# Fitting a nanobody to the helices of an Hpt domain

How can a binder cover oily side chains when they lie among acidic ones? Burying a nonpolar patch is generally favorable, but taking water away from a carboxylate is costly unless a polar partner replaces it. The helical site considered here, on an Hpt domain-containing protein from Tateyamaria, presents both kinds of chemistry.

The target sequence: MAIDHDALKKLLDIVGGDPEDLAEFIEDFIEIAPNLVAEMRDGSSAADWEKVRIAAHTLKSNAKDLGAPDLSELSKALEDQCKTGNTAESVVLIDQIAAQTTAATAGLSEIDPATL

The starting nanobody: QVQLVESGGGLVQAGGSLRLSCAVSGRTFSNFWVGWFRQAPGKEREFVATINWRRGTTLYADSVKGRFTISRDTAKNMVFLQMNSLKIEDTALYYCAVSLRISGLYLGDPDNYFYWGQGTQVTVSS

Predicted complex (target, then binder):
């Protein structure tokens, strides 16, 4: 899915307009997001739903901040499943989150913070 | 799994100093925030300070600015809170916590920290 450029412009303004700071945030996302998906898979496999909830909550917030609202919405759905114990479909949702994480990191890697 | 162990708490007279330590282990991420929060009896957890692991950027609660300094030693996987000019109202259980929020937004909110230590008690007496 396309990256929400308005969210990135808002984040850039909040950090003082320095494109290098935004570039560092993008680099952090590209590293952290796949690791959060791995935490979701590990937690789901172990029936450790608190681990899954923490990873989902974190990805929800980071994806929203970095302009990936579809990923943020999926992550919120997984977080809600963990909170309510309705986790029967969590593997399917984690697979969808993994696909959207790949798309979001690819989209973010194409962003030149200096040209926003 | 991320683990956090605080140490350095104790009893100190008002005007004195303490240095708290937080050992961070089990992490799989190269960047994150480590914050200090405190909780006095009957009160909610209160933000004290946080530091970005990679950049060293710091944020402080207004109540501790100029008195407390947060720092980290990346080689030793440690975060420190140097507390000077301690006041009776600084008495609390002090926790270190980790946030993986990237932007630094809302880092004073404990809901953005998901890995917490057990706490170390600081008691400031008159």
């Amino acid at each position: 899915m396309a990256i929400d450029h308005d969210a990135l412009k808002k984040l850039l303004d909040i950090v003082g307009g320095d494109p290098e700071d935004l570039a560092e945030f993008i680099e952090d996302f590209i590293e952290i997001a796949p690791n959060l998906v791995a935490e979701m898979r590990d937690g789901s496999s172990a029936a450790d739903w608190e681990k899954v909830r923490i990873a989902a909550h974190t990805l929800k917030s980071n994806a929203k901040d970095l302009g990936a609202p579809d990923l943020s919405e999926l992550s919120k759905a997984l977080e809600d499943q963990c909170k309510t114990g309705n986790t029967a479909e969590s593997v399917v949702l984690i697979d969808q989150i993994a696909a959207q994480t790949t798309a979001a990191t690819a989209g973010l890697s194409e962003i030149d913070p200096a040209t926003l | 799994q991320v683990q956090l162990v605080e140490s350095g708490g104790g009893l100190v007279q008002a005007g004195g100093s303490l240095r708290l330590s937080c050992a961070v282990s089990g992490r799989t991420f190269s960047n994150f925030w480590v914050g200090w929060f405190r909780q006095a009896p009957g009160k909610e957890r209160e933000f004290v300070a946080t530091i970005n692991w990679r950049r060293g950027t710091t944020l402080y609660a207004d109540s501790v600015k100029g008195r407390f300094t947060i720092s980290r030693d990346t080689a030793k996987n440690m975060v420190f809170l140097q507390m000077n000019s301690l006041k009776i109202e600084d008495t609390a259980l002090y926790y270190c916590a980790v946030s993986l929020r990237i932007s630094g937004l809302y880092l004073g909110d404990p809901d953005n920290y998901f890995y917490w230590g057990q706490g170390t008690q600081v008691t400031v007496s008159s």

Every structure and outcome below reflects how a prediction model sees the interface, and none comes from an experiment. Residues are numbered sequentially along each chain, without an antibody numbering scheme. Each candidate makes substitutions in the template, the best binder so far, and is compared with it.

## The arginines of CDR2 and CDR3

The binder's R55, in CDR2, forms a salt bridge with target E24, and its R101, in CDR3, forms one with target D65. What does R55→H/R101→S do?

Predicted binding is weaker. H55 still rests against target E24 and hydrogen-bonds to target D28, while S101 only grazes the surface and CDR1 contacts shift. Losing the salt bridges is a plausible cause, though the cost cannot be divided between them.

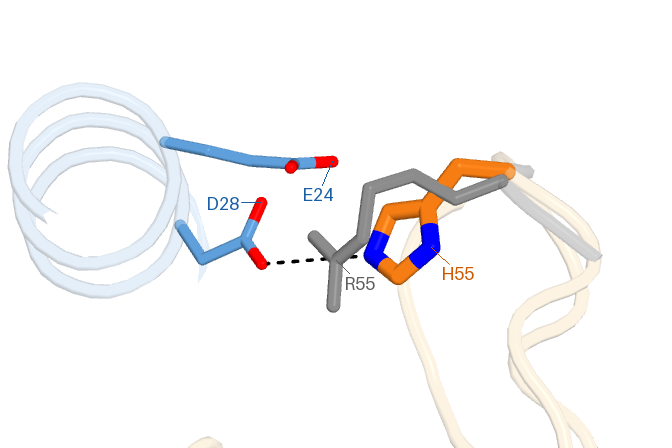
R55→H near target E24 and D28, with the old binder laid onto the new pose, the old side chain gray, the new one orange and target residues blue. In every panel, a dashed line is a polar contact in that particular model; the description keeps to bonds found in a majority of the models.

## CDR3 against the helices

The binder's S103 touches target F25 and hydrogen-bonds to target D65, while its F114 lies against target I54. How does S103→Y/F114→W fare?

It comes out far behind in the prediction. Y103 reaches target L11, F25 and D65 without the hydrogen bond, and W114 hardly meets target I54. Either ring may be too bulky for its place.

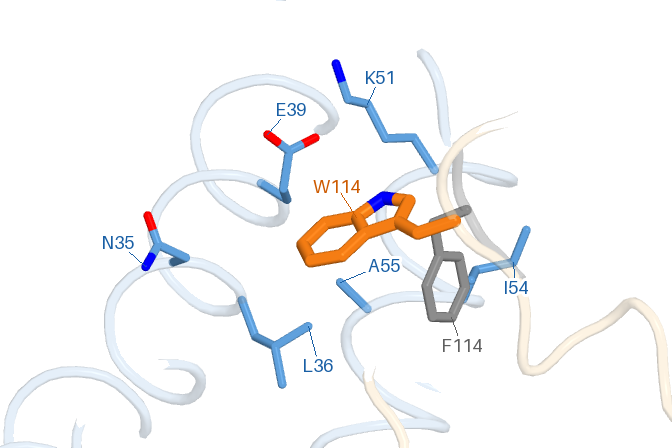
F114→W near target K51, I54 and A55, with the old binder laid onto the new pose.

What if that serine beside target F25 and D65 changes alone, through S103→H?

The modelled interface deteriorates. Histidine keeps a hydrogen bond to target D65 and adds packing against target L11, so the contacts do not explain the loss. Perhaps a ring fits awkwardly here.

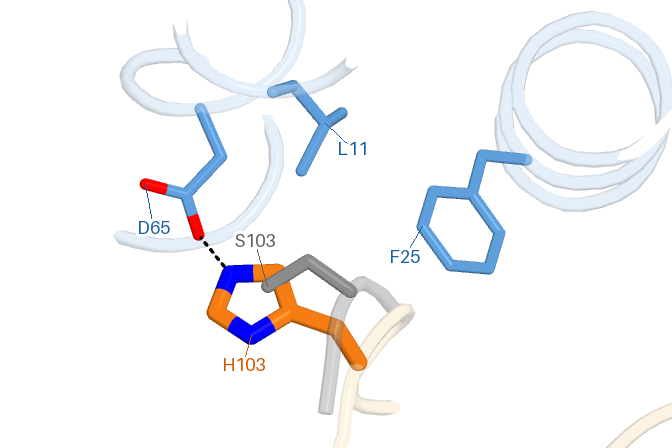
S103→H beside target L11, F25 and D65.

The binder's I102 sits among target F25, D28, F29 and N62, with its backbone hydrogen-bonded to that asparagine. What follows from I102→N/F114→T, which also changes the residue facing target I54?

The predicted effect is strongly negative. N102 keeps the backbone bond and gains a hydrogen bond to the backbone of target F25, while T114 still meets target I54. Placing an amide among aromatic rings probably costs more in lost hydration than it repays, although this pair does not isolate that effect.

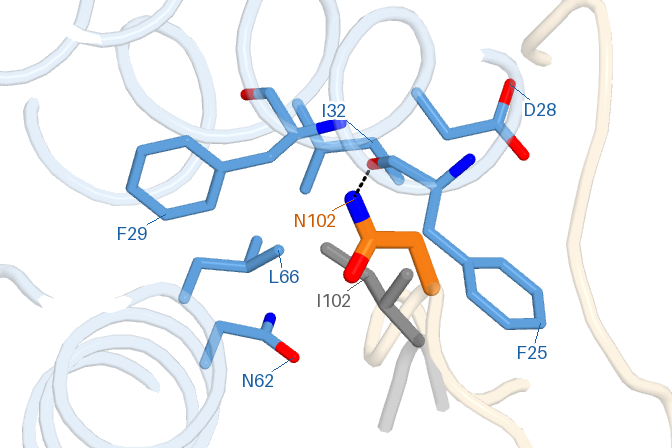
I102→N among target F25, D28, F29 and N62.

Binder R101 pairs with target D65, whereas binder Y115 has no steady partner. Does R101→N/Y115→F matter?

Predicted binding is about the same, and the template stays. N101 only brushes target S61 and N62, and F115 finds no lasting contact. The salt bridge from position 101 therefore looks dispensable, which casts suspicion on R55→H in the first candidate.

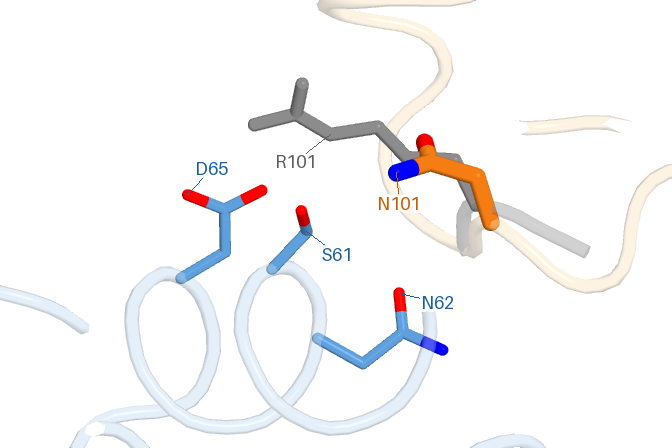
R101→N near target S61, N62 and D65.

With binder S103 bonded to target D65 and binder L105 resting on target I14, what should we expect of S103→D/L105→N?

The pair is predicted to impair binding. D103 puts a negative charge close to target D65, and N105 has no steady contact. Both charge repulsion and lost nonpolar packing could contribute.

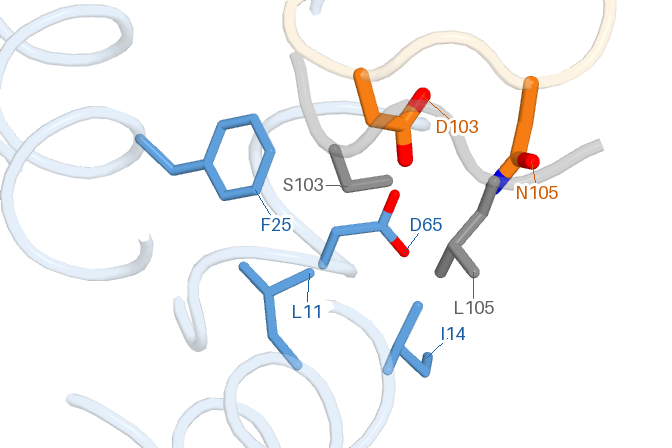
S103→D/L105→N with target L11, I14, F25 and D65.

## CDR1 and the middle of CDR3

In CDR1, the binder's S30 hydrogen-bonds to target E31 through both backbone and side chain. Where does S30→G lead?

Predicted binding is stronger, and this candidate becomes the template. G30 scarcely touches target E31, but binder R27 gains a salt bridge to target E39, binder F29 packs against that same glutamate, and binder L105 reaches target L11. Glycine's backbone freedom may let the loop settle into contacts worth more than those it gives up.

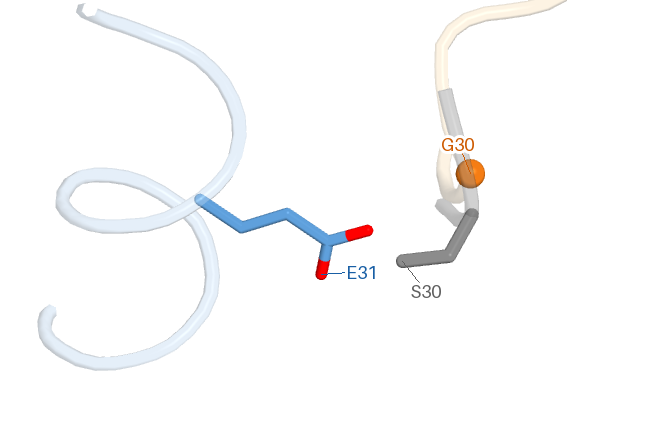
S30→G beside target E31.

What does the same exchange do in CDR3, where S103→G replaces the serine touching target F25 and D65?

The modelled interface deteriorates sharply. G103 loses the hydrogen bond and only skims target F25, and binder F29 leaves target E39. Taken with the histidine result, this suggests that position 103 needs a small side chain, with glycine supplying too little and a ring too much.

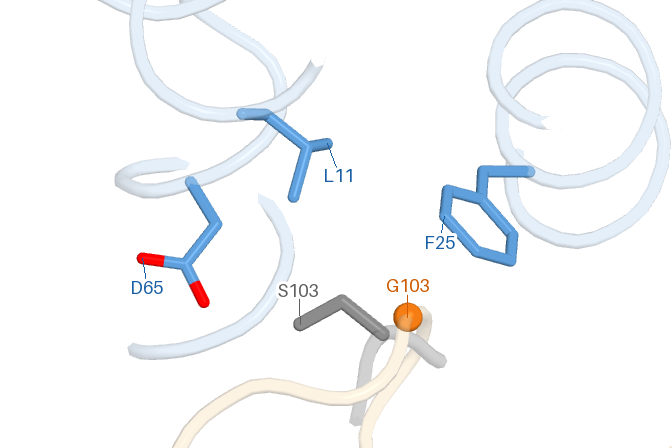
S103→G near target L11, F25 and D65.

Binder I102 now contacts target I32 as well as F25, D28, F29 and N62, and binder L105 covers target L11 and I14. How does the site respond to I102→R/L105→G?

This candidate falls far behind in the prediction. The binder cannot be placed with confidence, so there are no new contacts to interpret. A long, charged side chain in a largely nonpolar recess and the removal of the leucine are both plausible causes.

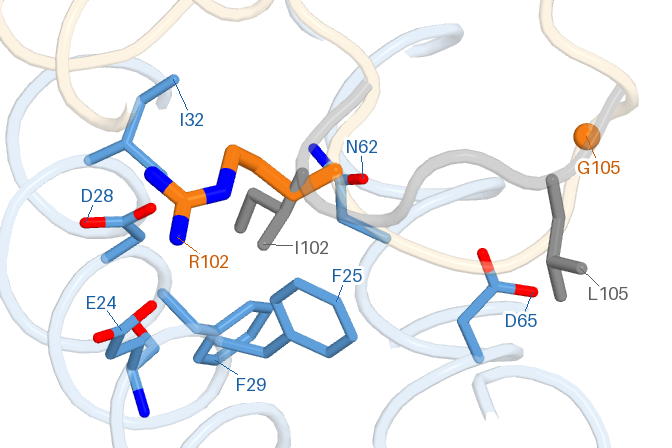
I102→R/L105→G laid onto the earlier design's pose, near target F25, D28, F29 and N62.

The binder's F29 lies along target I32, N35 and E39, and its Y115 just reaches target I54. What comes of F29→I/Y115→F?

The prediction is essentially unchanged, so neither substitution is kept. I29 meets the same target residues, and F115 packs against target I54. Binder position 29 may need only nonpolar bulk, with or without a ring.

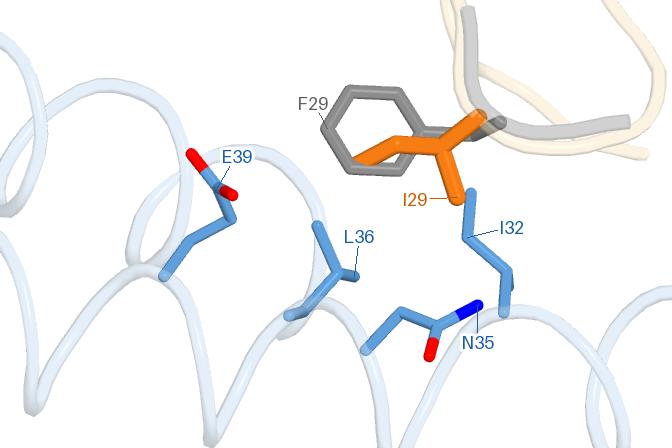
Binder F29→I alongside target I32, N35, L36 and E39.

Next to binder I102, in its recess by target F25 and F29, binder G104 makes no steady contact. What happens with I102→V/G104→T?

The modelled interface improves, and both substitutions enter the template. V102 keeps its packing against target D28, F29 and N62 and its backbone bond, but gives up target F25 and I32. T104 lightly touches target V15 and F25. Elsewhere, binder F29 reaches target L36, and binder R55 gains a salt bridge to target E27. Redistributing bulk along the loop may seat the binder better, but neither substitution can take the credit alone.

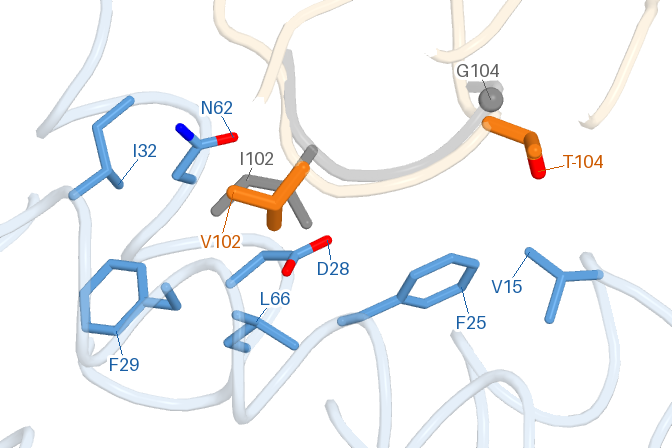
I102→V/G104→T with target V15, F25, D28, F29 and N62.

## The flanks of CDR3

Binder L100 leans on target I32 and T58, and its backbone hydrogen-bonds to target N62. Does L100→V make a difference?

The predicted effect is negative. V100 retains all those contacts, so they offer no explanation. Farther away, binder F29 loses target E39, while binder R101 gains a hydrogen bond to target S61. Valine, shorter and branched nearer the backbone, may fill the space less well.

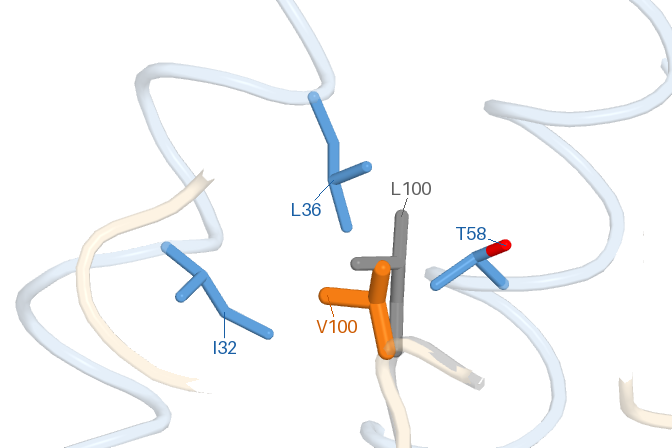
L100→V near target I32, L36 and T58.

In this template, binder F114 rests against target I54 and H57. What about F114→N?

Predicted binding holds roughly level, and the template keeps its phenylalanine. N114 still touches target I54 and hydrogen-bonds to target T58, while the backbone of binder D111 bonds to target H57 and binder V102 meets target F25. These gains may offset the loss of the ring.

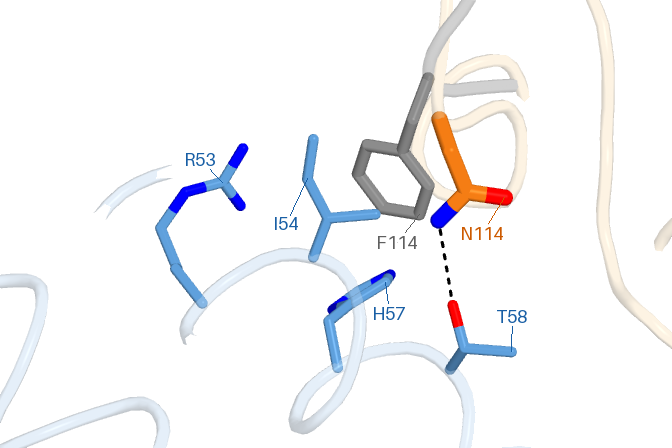
F114→N beside target I54, H57 and T58.

## The acidic patch and its nonpolar neighbors

Binder R55 now forms salt bridges with target E24, E27 and D28, and binder V102 sits against target D28, F29 and N62. How does R55→N/V102→I compare?

Predicted binding is much weaker. N55 makes only glancing contact with target E24. I102 recovers target F25 and I32, but binder F29 loses target I32 and L36. Since isoleucine serves in earlier templates, the missing positive charge is the likelier main cause, though the reversal at 102 may add to it.

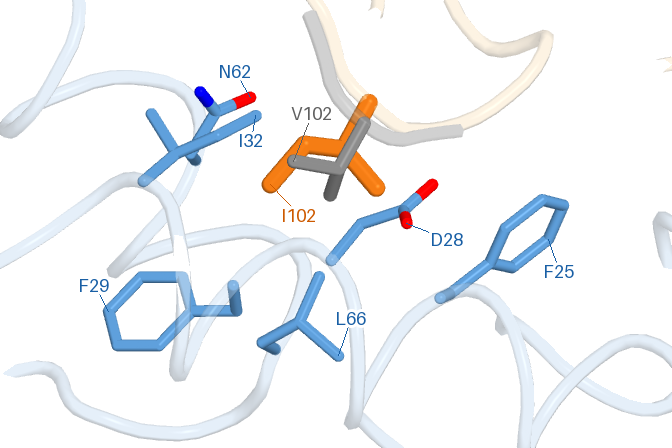
V102→I among target F25, D28, F29, I32 and N62.

Binder L100 touches target I32 and T58, and binder L105 touches target L11 and I14. What is the result of L100→V/L105→F?

Together they are predicted to impair binding greatly. V100 keeps its partners and F105 adds contact with target D65, while binder R55 loses its bridge to target E27. The setback exceeds that of L100→V alone, suggesting that the ring at 105 carries its own cost, perhaps by crowding the aspartate.

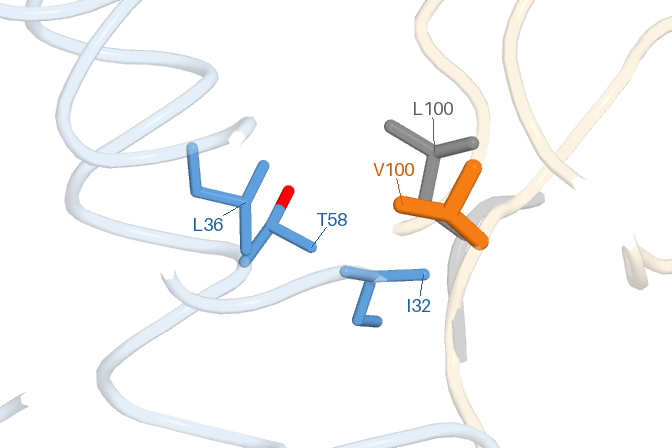
L100→V with target I32, L36 and T58.

And V102→Y/L105→I, which changes the valine against target D28, F29 and N62 along with the leucine over target L11 and I14?

It comes out far behind in the prediction, with no reliable placement of the binder. Tyrosine may be too large for a recess that accepts valine or isoleucine, but the altered branching at 105 could also matter.

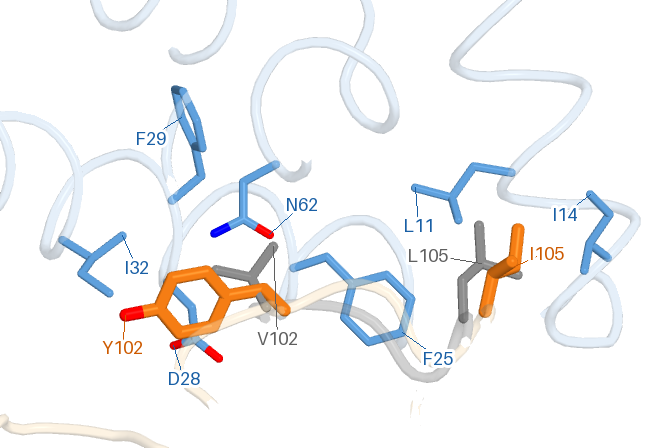
V102→Y/L105→I laid onto the earlier design's pose, near target L11, I14, F25 and F29.

Binder S103 in this template packs only against target F25, and binder F114 lies on target I54 and H57. What does S103→T/F114→V bring?

The predicted effect is positive, and both substitutions are kept. T103 packs against target L11, F25 and D65 and hydrogen-bonds to the aspartate, while V114 retains the phenylalanine's partners. Binder D111 gains a backbone bond to target H57, although binder R55 loses target E27. Threonine plausibly suits this boundary by offering a methyl to nonpolar neighbors and a hydroxyl to the acid, but its contribution is not separated from valine's.

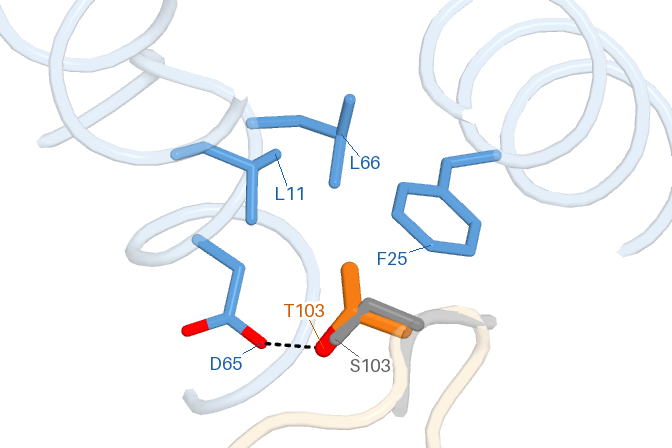
S103→T beside target L11, F25, D65 and L66.

## The whole interface

That candidate is the best overall. It carries S30→G/I102→V/S103→T/G104→T/F114→V, and its predicted binding is far stronger than that of the starting nanobody, with a confidently modelled interface.

Its sequence: QVQLVESGGGLVQAGGSLRLSCAVSGRTFGNFWVGWFRQAPGKEREFVATINWRRGTTLYADSVKGRFTISRDTAKNMVFLQMNSLKIEDTALYYCAVSLRVTTLYLGDPDNYVYWGQGTQVTVSS

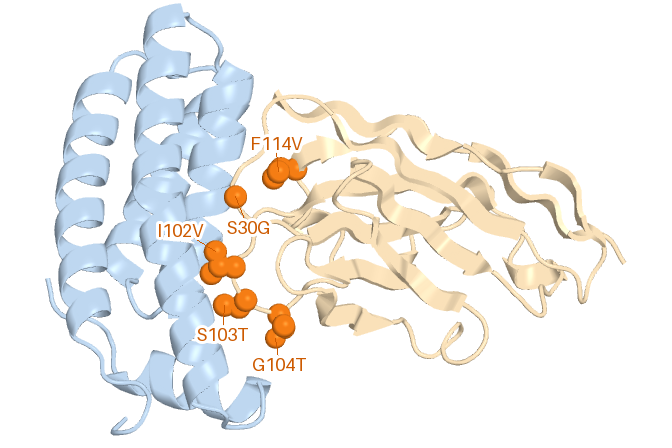
The final complex, with the target pale blue, the binder pale orange and side chains that differ from the start shown as orange spheres.

What, then, does this target want? The predictions favor a CDR3 whose backbone at positions 100 and 102 hydrogen-bonds to target N62, with leucine at 100 and a compact aliphatic residue at 102 against target F29. They favor a small hydroxyl-bearing side chain at 103, between target F25 and D65, and leucine at 105 over target L11 and I14.

Around that core, the favored designs answer acids with arginines: binder R55 meets target E24 and D28, binder R54 meets target D28 and E31, and binder R27 meets target E39, although the latter two arginines are never varied. Glycine is preferred to serine at binder position 30, while positions 29, 101, 114 and 115 appear more tolerant.

On their own, glycine or histidine at 103 and valine at 100 weaken predicted binding. With less certainty, because the evidence comes from paired substitutions, the predictions also argue against polar or bulky residues at 102, aspartate or tyrosine at 103, replacing the leucine at 105, and giving up the arginine at 55.